The target is the phosphocarrier protein HPr from Actinomycetota.

Target sequence: MISKNMVVQAGVGLHARPAAEFSQIAAAAPCEVLVGRIGGAQVKANSPLRLLTLKIKQGEEITVSLNTDDNALAQSLFEKLSTALVDK

Starting nanobody, numbered sequentially along the chain: EVQLVESGGGVVQPGGSLRLSCAASGSTIRNAYLAWYRQAPGKQRELVALIAPDGESYSADSVKGRFTISRVNAKDTVYLQMNSLRPEDTALYYCYMFRIRRGEGYDYWGQGTLVTVSS

In silico complex, binder last:
Amino acid sequence: MISKNMVVQAGVGLHARPAAEFSQIAAAAPCEVLVGRIGGAQVKANSPLRLLTLKIKQGEEITVSLNTDDNALAQSLFEKLSTALVDK
Amino acid sequence: EVQLVESGGGVVQPGGSLRLSCAASGSTIRNAYLAWYRQAPGKQRELVALIAPDGESYSADSVKGRFTISRVNAKDTVYLQMNSLRPEDTALYYCYMFRIRRGEGYDYWGQGTLVTVSS
């Protein structure tokens, strides 16, 4: 399990387009992706509805956890996932 | 027992409209997150639209501007208004509900309603 903290910079927070895109990337990933508040319980990120339940606002930090030991895969996934968290 | 029952599917010409309904029994939808998914033959199930308890909603890019999700909590029903239908919208449409109770999440799926868009 490889984890990284990320800031949700998108104006709407982890809602709407950011939630849909993040969950789409997570659903396509070759490993399970979990998301939660710092130190909080995590939810499966492959559903945008689960992400909405976290109620993450702009500027808040999340922990993203990848169920893999592959550091190269993890870095690639973290980069892709972070693109959903910014305004486009 | 919580059940989701979809209705309103059918055969329609390109450019036509349909309204899908999903009635929940055994649970109120008041505090639930609702979505419509669809699955075409040979494809993965994909998100079409979602709606939160507060009414926040989202539609996938492929249906944006054509499909509208809505909810009527008093009827425990969620709807999908589908306008300007295209052949590529042909799929089995599923209602999905996600609810948290006492800190635990519960997923519910309907059986699906078939939408066919053809000449």
């Amino acid at each position: 399990m490889i984890s990284k903290n990320m800031v949700v910079q998108a104006g709407v927070g982890l809602h709407a387009r950011p939630a849909a895109e993040f969950s789409q990337i997570a659903a396509a990933a070759p490993c399970e992706v979990l998301v939660g508040r710092i130190g909080g319980a995590q939810v499966k990120a492959n559903s945008p509805l689960r992400l909405l339940t976290l109620k993450i606002k702009q500027g808040e930090e999340i922990t993203v956890s990848l169920n893999t030991d592959d550091n190269a895969l993890a870095q690639s996934l973290f980069e892709k996932l972070s693109t959903a968290l910014v305004d486009k | 027992e919580v059940q989701l029952v979809e209705s309103g599917g059918g055969v329609v010409q390109p450019g036509g409209s349909l309204r899908l309904s999903c009635a929940a029994s055994g649970s109120t939808i008041r505090n639930a997150y609702l979505a419509w998914y669809r699955q075409a033959p040979g494809k993965q199930r994909e998100l079409v639209a979602l709606i939160a308890p507060d009414g926040e909603s989202y539609s996938a890019d492929s249906v944006k501007g054509r499909f509208t999700i809505s909810r009527v909590n008093a009827k425990d029903t969620v709807y999908l208004q589908m306008n300007s239908l295209r052949p590529e919208d042909t799929a089995l449409y599923y209602c999905y509900m996600f609810r948290i109770r006492r800190g635990e999440g519960y997923d519910y799926w309907g059986q699906g309603t078939l939408v066919t868009v053809s000449s």

All structures and outcomes here are computed rather than measured, with each predicted complex judged at its interface.

Trial 1 makes Y33V in CDR1 of the starting design, the first template. Against the target, the variant is predicted to perform worse. Binder Tyr33 lies against target Leu49, Leu52 and Thr53, whereas the valine variant has no reliable placement. A short side chain probably cannot cover this largely nonpolar helical patch.

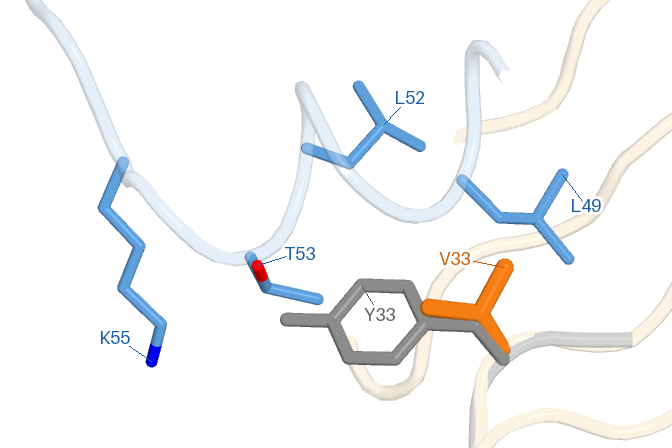
Y33V laid onto the template's pose near target Leu49, Leu52, Thr53 and Lys55, with the old side chain gray, the new one orange and target residues blue. Only one of the repeated predictions is pictured each time, with dashes for its possible hydrogen bonds; some don't hold up in repeat predictions, and the text doesn't count them.

Trial 2 makes Y58D in CDR2. With this change, the binder is expected to grip the target far more loosely than the template does. Binder Tyr58 rests on target Ala16, Arg17 and Ala20, and with aspartate the binding mode is uncertain. A negative charge near Arg17 seems a poor substitute for the ring's broad surface.

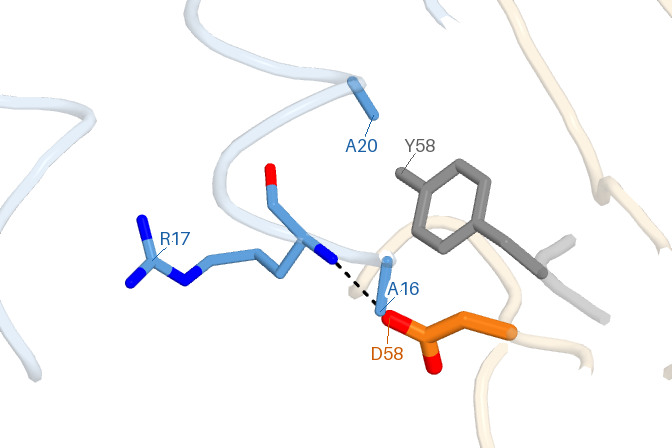
Y58D beside target Ala16, Arg17 and Ala20.

Following L34R/F98M in trial 3, predicted binding is weaker. In the template, binder Leu34 only grazes target Leu49, while Phe98 in CDR3 sits against target Leu49, Arg50 and Thr53. The variant cannot be placed with confidence, and either change could be responsible.

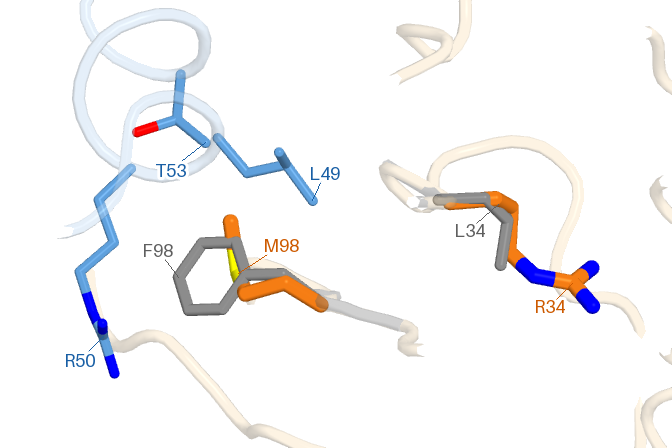
L34R/F98M laid onto the template's pose, with target Leu49, Arg50 and Thr53.

Trial 4 makes Y96S at the base of CDR3, and the variant is predicted to perform better than the template. Binder Tyr96 presses against target Leu49, which Ser96 hardly reaches. Reduced contact does not itself explain the gain, though a smaller residue may ease crowding around Leu49. Y96S is carried forward into the template.

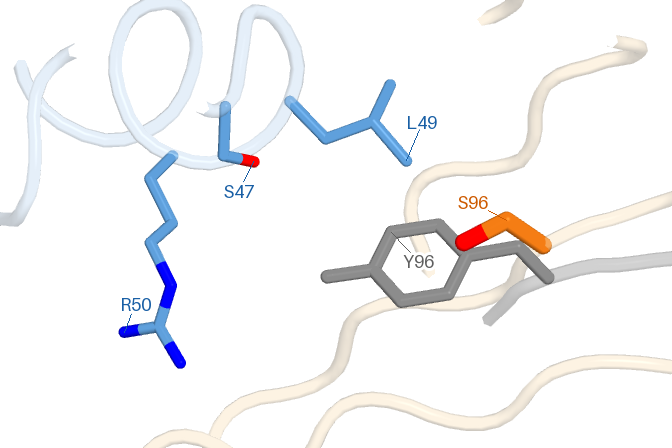
Y96S beside target Ser47, Leu49 and Arg50.

Once Y33F/E56D is made in trial 5, the modelled grip is far looser than the template's. Binder Tyr33, over target Leu49, Leu52 and Thr53, loses its hydroxyl. Binder Glu56 in CDR2, which leans on target His15 and hydrogen-bonds to it, becomes one carbon shorter. No dependable complex emerges, and the two effects cannot be separated.

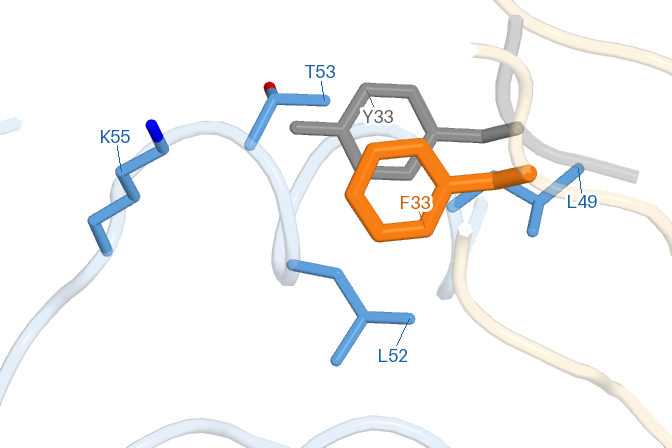
The Y33F change near target Leu49, Leu52, Thr53 and Lys55.

Following Y33F/L50I in trial 6, the binder is predicted to bind far more weakly. Binder Leu50 in CDR2 contacts target Pro48 in the current template, and isoleucine moves its branch closer to the backbone. The variant's placement is again uncertain. Sharing Y33F with the previous trial casts suspicion on the missing hydroxyl, but neither trial isolates it.

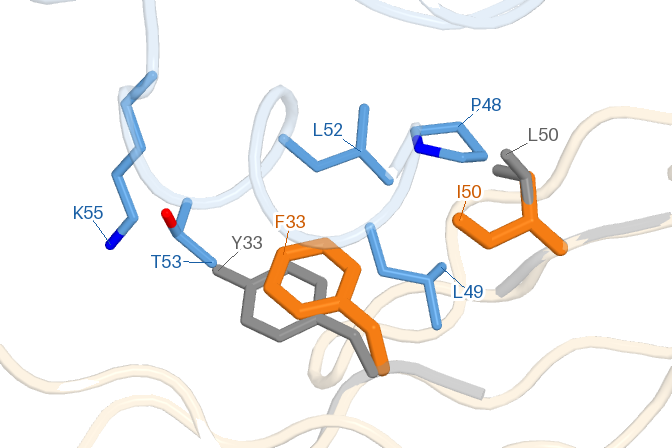
Y33F/L50I laid onto the template's pose, with target Pro48, Leu49, Leu52 and Thr53.

Trial 7 makes Y33W, and its computed performance is far worse than the template's. Tyrosine's fit against target Leu49, Leu52 and Thr53 gives way to an unresolved binding mode. Tryptophan is aromatic too, but bulkier and differently shaped, so aromatic character alone appears insufficient here.

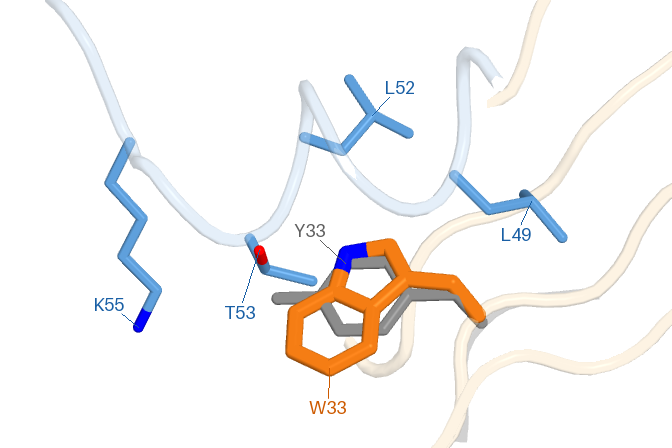
Y33W beside target Leu49, Leu52, Thr53 and Lys55.

Trial 8 makes L34V/G105K, after which the binder is expected to hold the target more loosely. Binder Leu34 brushes target Leu49, while Val34 keeps no consistent contact. In CDR3, Gly105 skims target Arg50, whereas Lys105 lightly meets target Arg17 and Lys88 in a different binding orientation. A positive charge near Arg50 may disfavor the original arrangement, although the valine could also contribute.

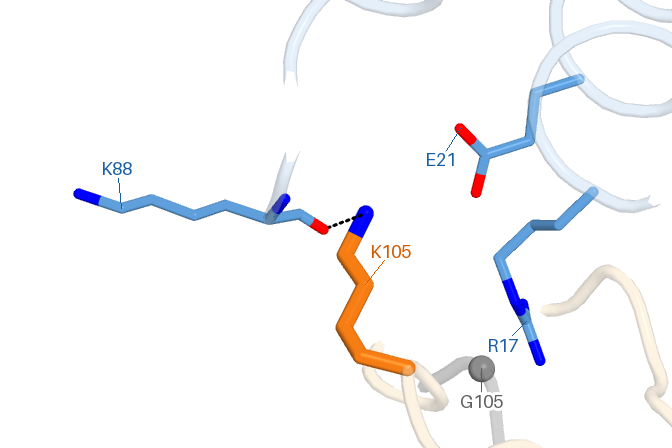
The G105K change, with the template laid onto the new pose near target Arg17, Glu21 and Lys88.

Following Y58G in trial 9, predicted binding is far weaker. Glycine removes the whole side chain that covers target Ala16, Arg17 and Ala20, and the variant finds no trustworthy position. Lost packing is the simplest reading, perhaps compounded by a more flexible backbone.

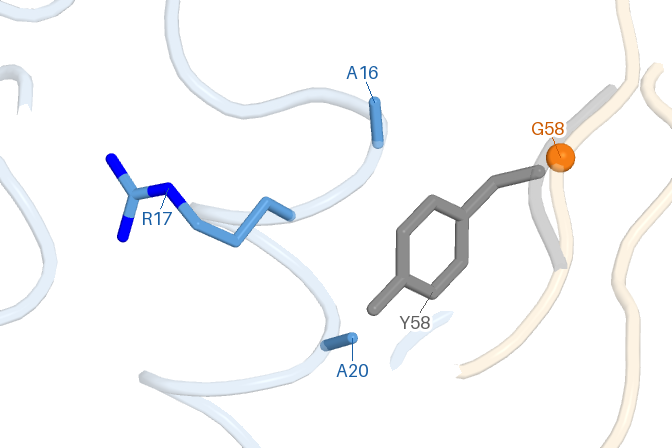
Y58G laid onto the template's pose, with target Ala16, Arg17 and Ala20.

Trial 10 makes Y58D again, now on the template carrying Ser96. The variant is predicted to perform far worse. As before, no reliable arrangement replaces the ring's contacts with target Ala16, Arg17 and Ala20. Together with the glycine result, this suggests that the site needs a substantial packing surface.

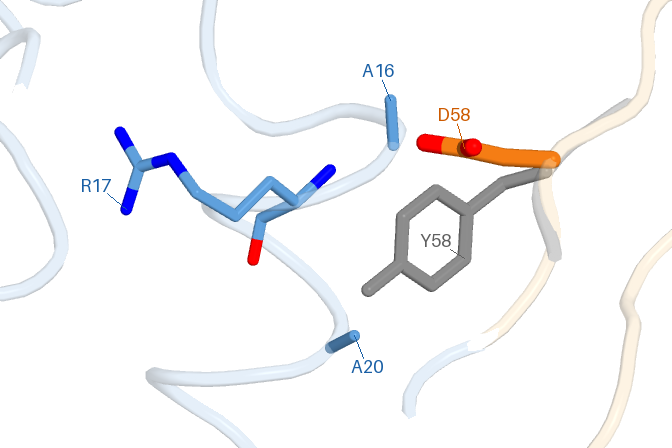
Y58D laid onto the template's pose near target Ala16, Arg17 and Ala20.

With A35M/I100S in trial 11, the expected grip is far looser than the template's. Binder Ala35 in CDR1 sits against target Leu49, and binder Ile100 in CDR3 against target Thr53. Methionine may crowd the first site and serine may leave the second uncovered, but the variant's structure is too uncertain to tell.

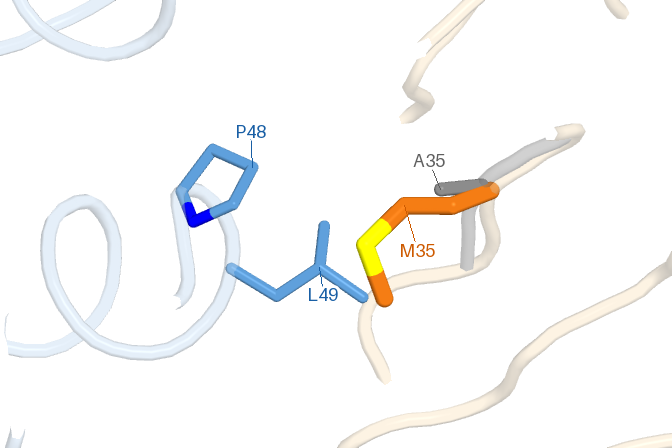
The A35M change laid onto the template's pose, with target Pro48 and Leu49.

Following Y33T in trial 12, the binder is computed to bind far more weakly, and it has no well-defined position on the target. Threonine, like valine, is short and branches next to the backbone. It probably cannot span target Leu49, Leu52 and Thr53 as tyrosine does, despite also carrying a hydroxyl.

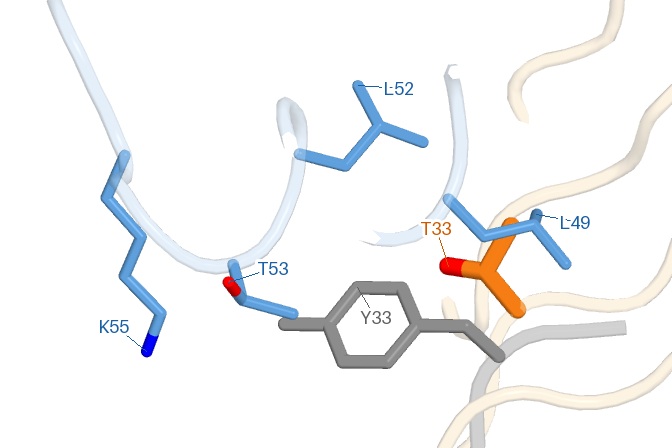
Y33T beside target Leu49, Leu52, Thr53 and Lys55.

Trial 13 makes Y33N/L34M, which is predicted to perform worse than the template. Binder Asn33 keeps contact with target Leu49 and Leu52 and adds a hydrogen bond to the Leu49 backbone, but gives up tyrosine's packing against Thr53. Binder Met34, like leucine, only grazes Leu49. The new bond apparently does not repay the loss of the ring, though an effect of Met34 cannot be excluded.

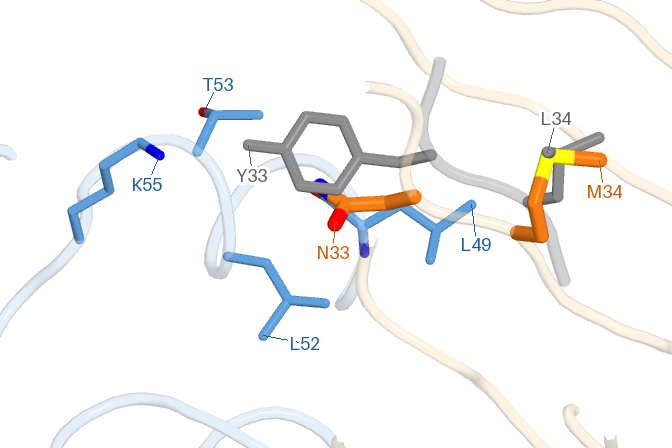
Y33N/L34M beside target Leu49, Leu52, Thr53 and Lys55.

Once L50Y is made in trial 14, the binder is expected to grip the target far more tightly than the template does. Binder Leu50 rests on target Pro48. Tyr50 instead lies against target Ala16, Leu49 and Leu52 and hydrogen-bonds to the backbone of Ala16. The longer side chain seems to bridge the nonpolar helix and the neighboring loop, offering a ring to the leucines and a polar tip to the exposed backbone. L50Y joins Y96S in the template.

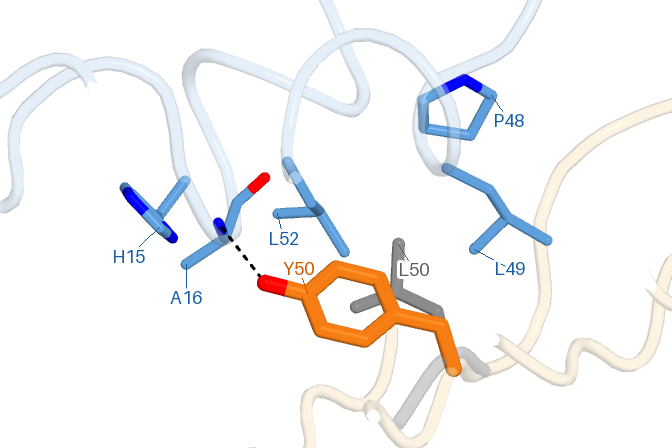
L50Y among target His15, Ala16, Pro48, Leu49 and Leu52.

Following Y50F in trial 15, modelled binding is weaker. Binder Phe50 still contacts target Ala16, Leu49 and Leu52 and also meets Pro48, but it cannot form the backbone hydrogen bond. Elsewhere, binder Asp61 comes close to target Glu21, pairing like charges. The missing bond is the likely cost, and repulsion may add to it.

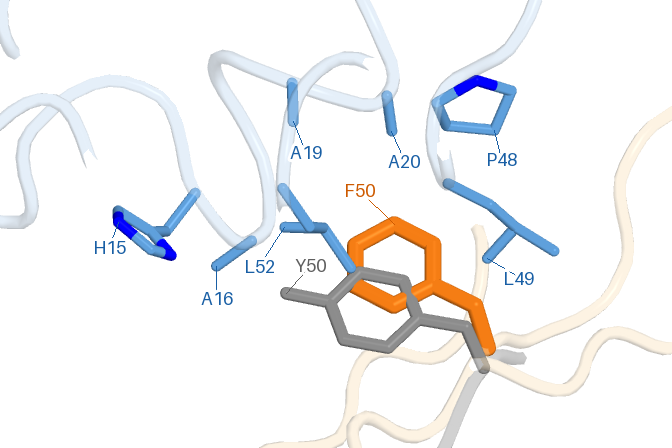
Y50F among target His15, Ala16, Pro48, Leu49 and Leu52.

Trial 16 makes F98L/G105S in CDR3, and the variant is predicted to perform better than the template. Binder Leu98 keeps phenylalanine's packing against target Leu49 and Arg50 while letting go of Thr53. Binder Ser105 hydrogen-bonds to Arg50, which glycine scarcely reaches. A small neutral acceptor suits an arginine neighbor, but neither change is tested alone, so the credit belongs to the pair. Both enter the template.

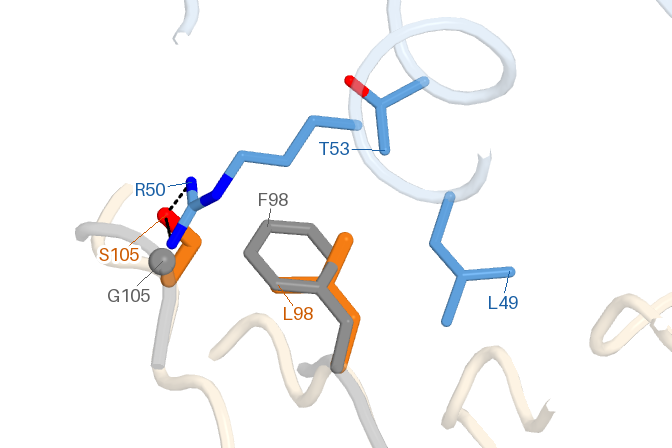
F98L/G105S beside target Leu49, Arg50 and Thr53.

With Y50V in trial 17, the predicted grip is far looser than the template's. Binder Val50 retains contact with target Leu49 and Leu52 but loses both the packing and the hydrogen bond at Ala16. Binder Glu56 also loses its bond and packing with target His15. This suggests that Tyr50 helps hold CDR2 against that target loop.

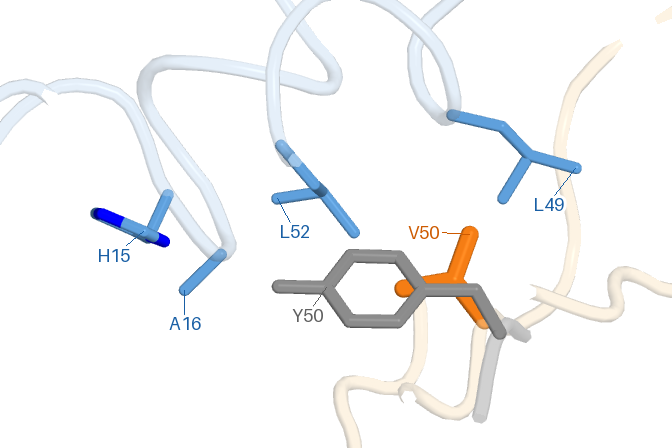
Y50V among target His15, Ala16, Leu49 and Leu52.

Trial 18 repeats Y50F on the template that now carries Leu98 and Ser105, and the binder is predicted to bind more weakly. Binder Phe50 again contacts target Ala16, Pro48, Leu49 and Leu52 without the backbone bond, and binder Tyr37 in the framework loses its contact with Pro48. The side effects differ between the two Y50F trials while the lost bond is common to both, which points to the hydroxyl.

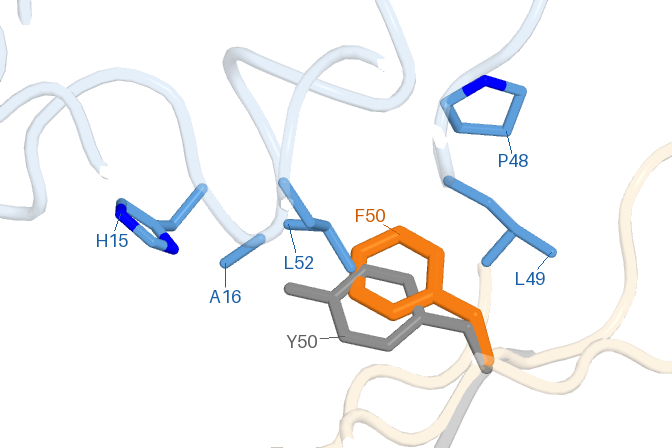
Y50F beside target His15, Ala16, Pro48, Leu49 and Leu52.

The best design overall is the template from trial 16, carrying L50Y/Y96S/F98L/G105S. It is predicted to perform far better than the starting nanobody, and its interface is modelled with confidence.

Final sequence: EVQLVESGGGVVQPGGSLRLSCAASGSTIRNAYLAWYRQAPGKQRELVAYIAPDGESYSADSVKGRFTISRVNAKDTVYLQMNSLRPEDTALYYCSMLRIRRGESYDYWGQGTLVTVSS

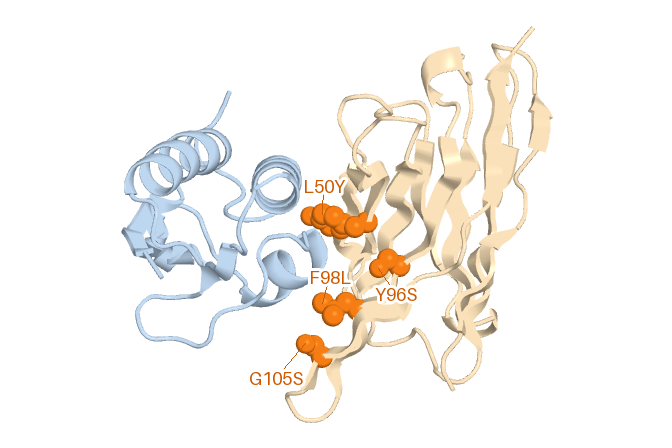
The whole final complex, with the target pale blue, the binder pale orange and the side chains changed by L50Y/Y96S/F98L/G105S as orange spheres.

The predictions favor a binder that covers the target's helical patch of Pro48, Leu49, Leu52 and Thr53 while also reaching the stretch from His15 to Ala20. Tyrosines do much of this work. Binder position 50 does best with tyrosine, whose ring meets the leucines while it bonds to the target's Ala16 backbone. Phenylalanine falls short there, and leucine and valine fall far short. Binder Tyr33 covers the helix, and no tested variant that replaces it does as well. Binder Tyr58 supplies a broad surface over target Ala16, Arg17 and Ala20.

Around target Arg50, the favored design combines packing from binder Leu98, a hydrogen bond from Ser105 and a salt bridge from Asp107. Near target Leu49 it keeps small residues, binder Ala35 and Ser96, while binder Ile100 covers target Thr53 and binder Glu56 bonds to target His15. The binder's framework contributes too, with Tyr37 and Leu47 against target Pro48, and Gln44 and the backbone of Arg45 bonding to target Gln24. No trial changes these framework residues or Asp107, so their importance is untested.

The predictions argue against shrinking or enlarging Tyr33, trading Tyr58 for aspartate or glycine, and removing the hydroxyl or ring of Tyr50. More tentatively, because these changes come only in pairs, they also discourage a positive charge at binder position 34 or 105, bulk at 35, a shorter acid at 56 and a small polar residue at 100.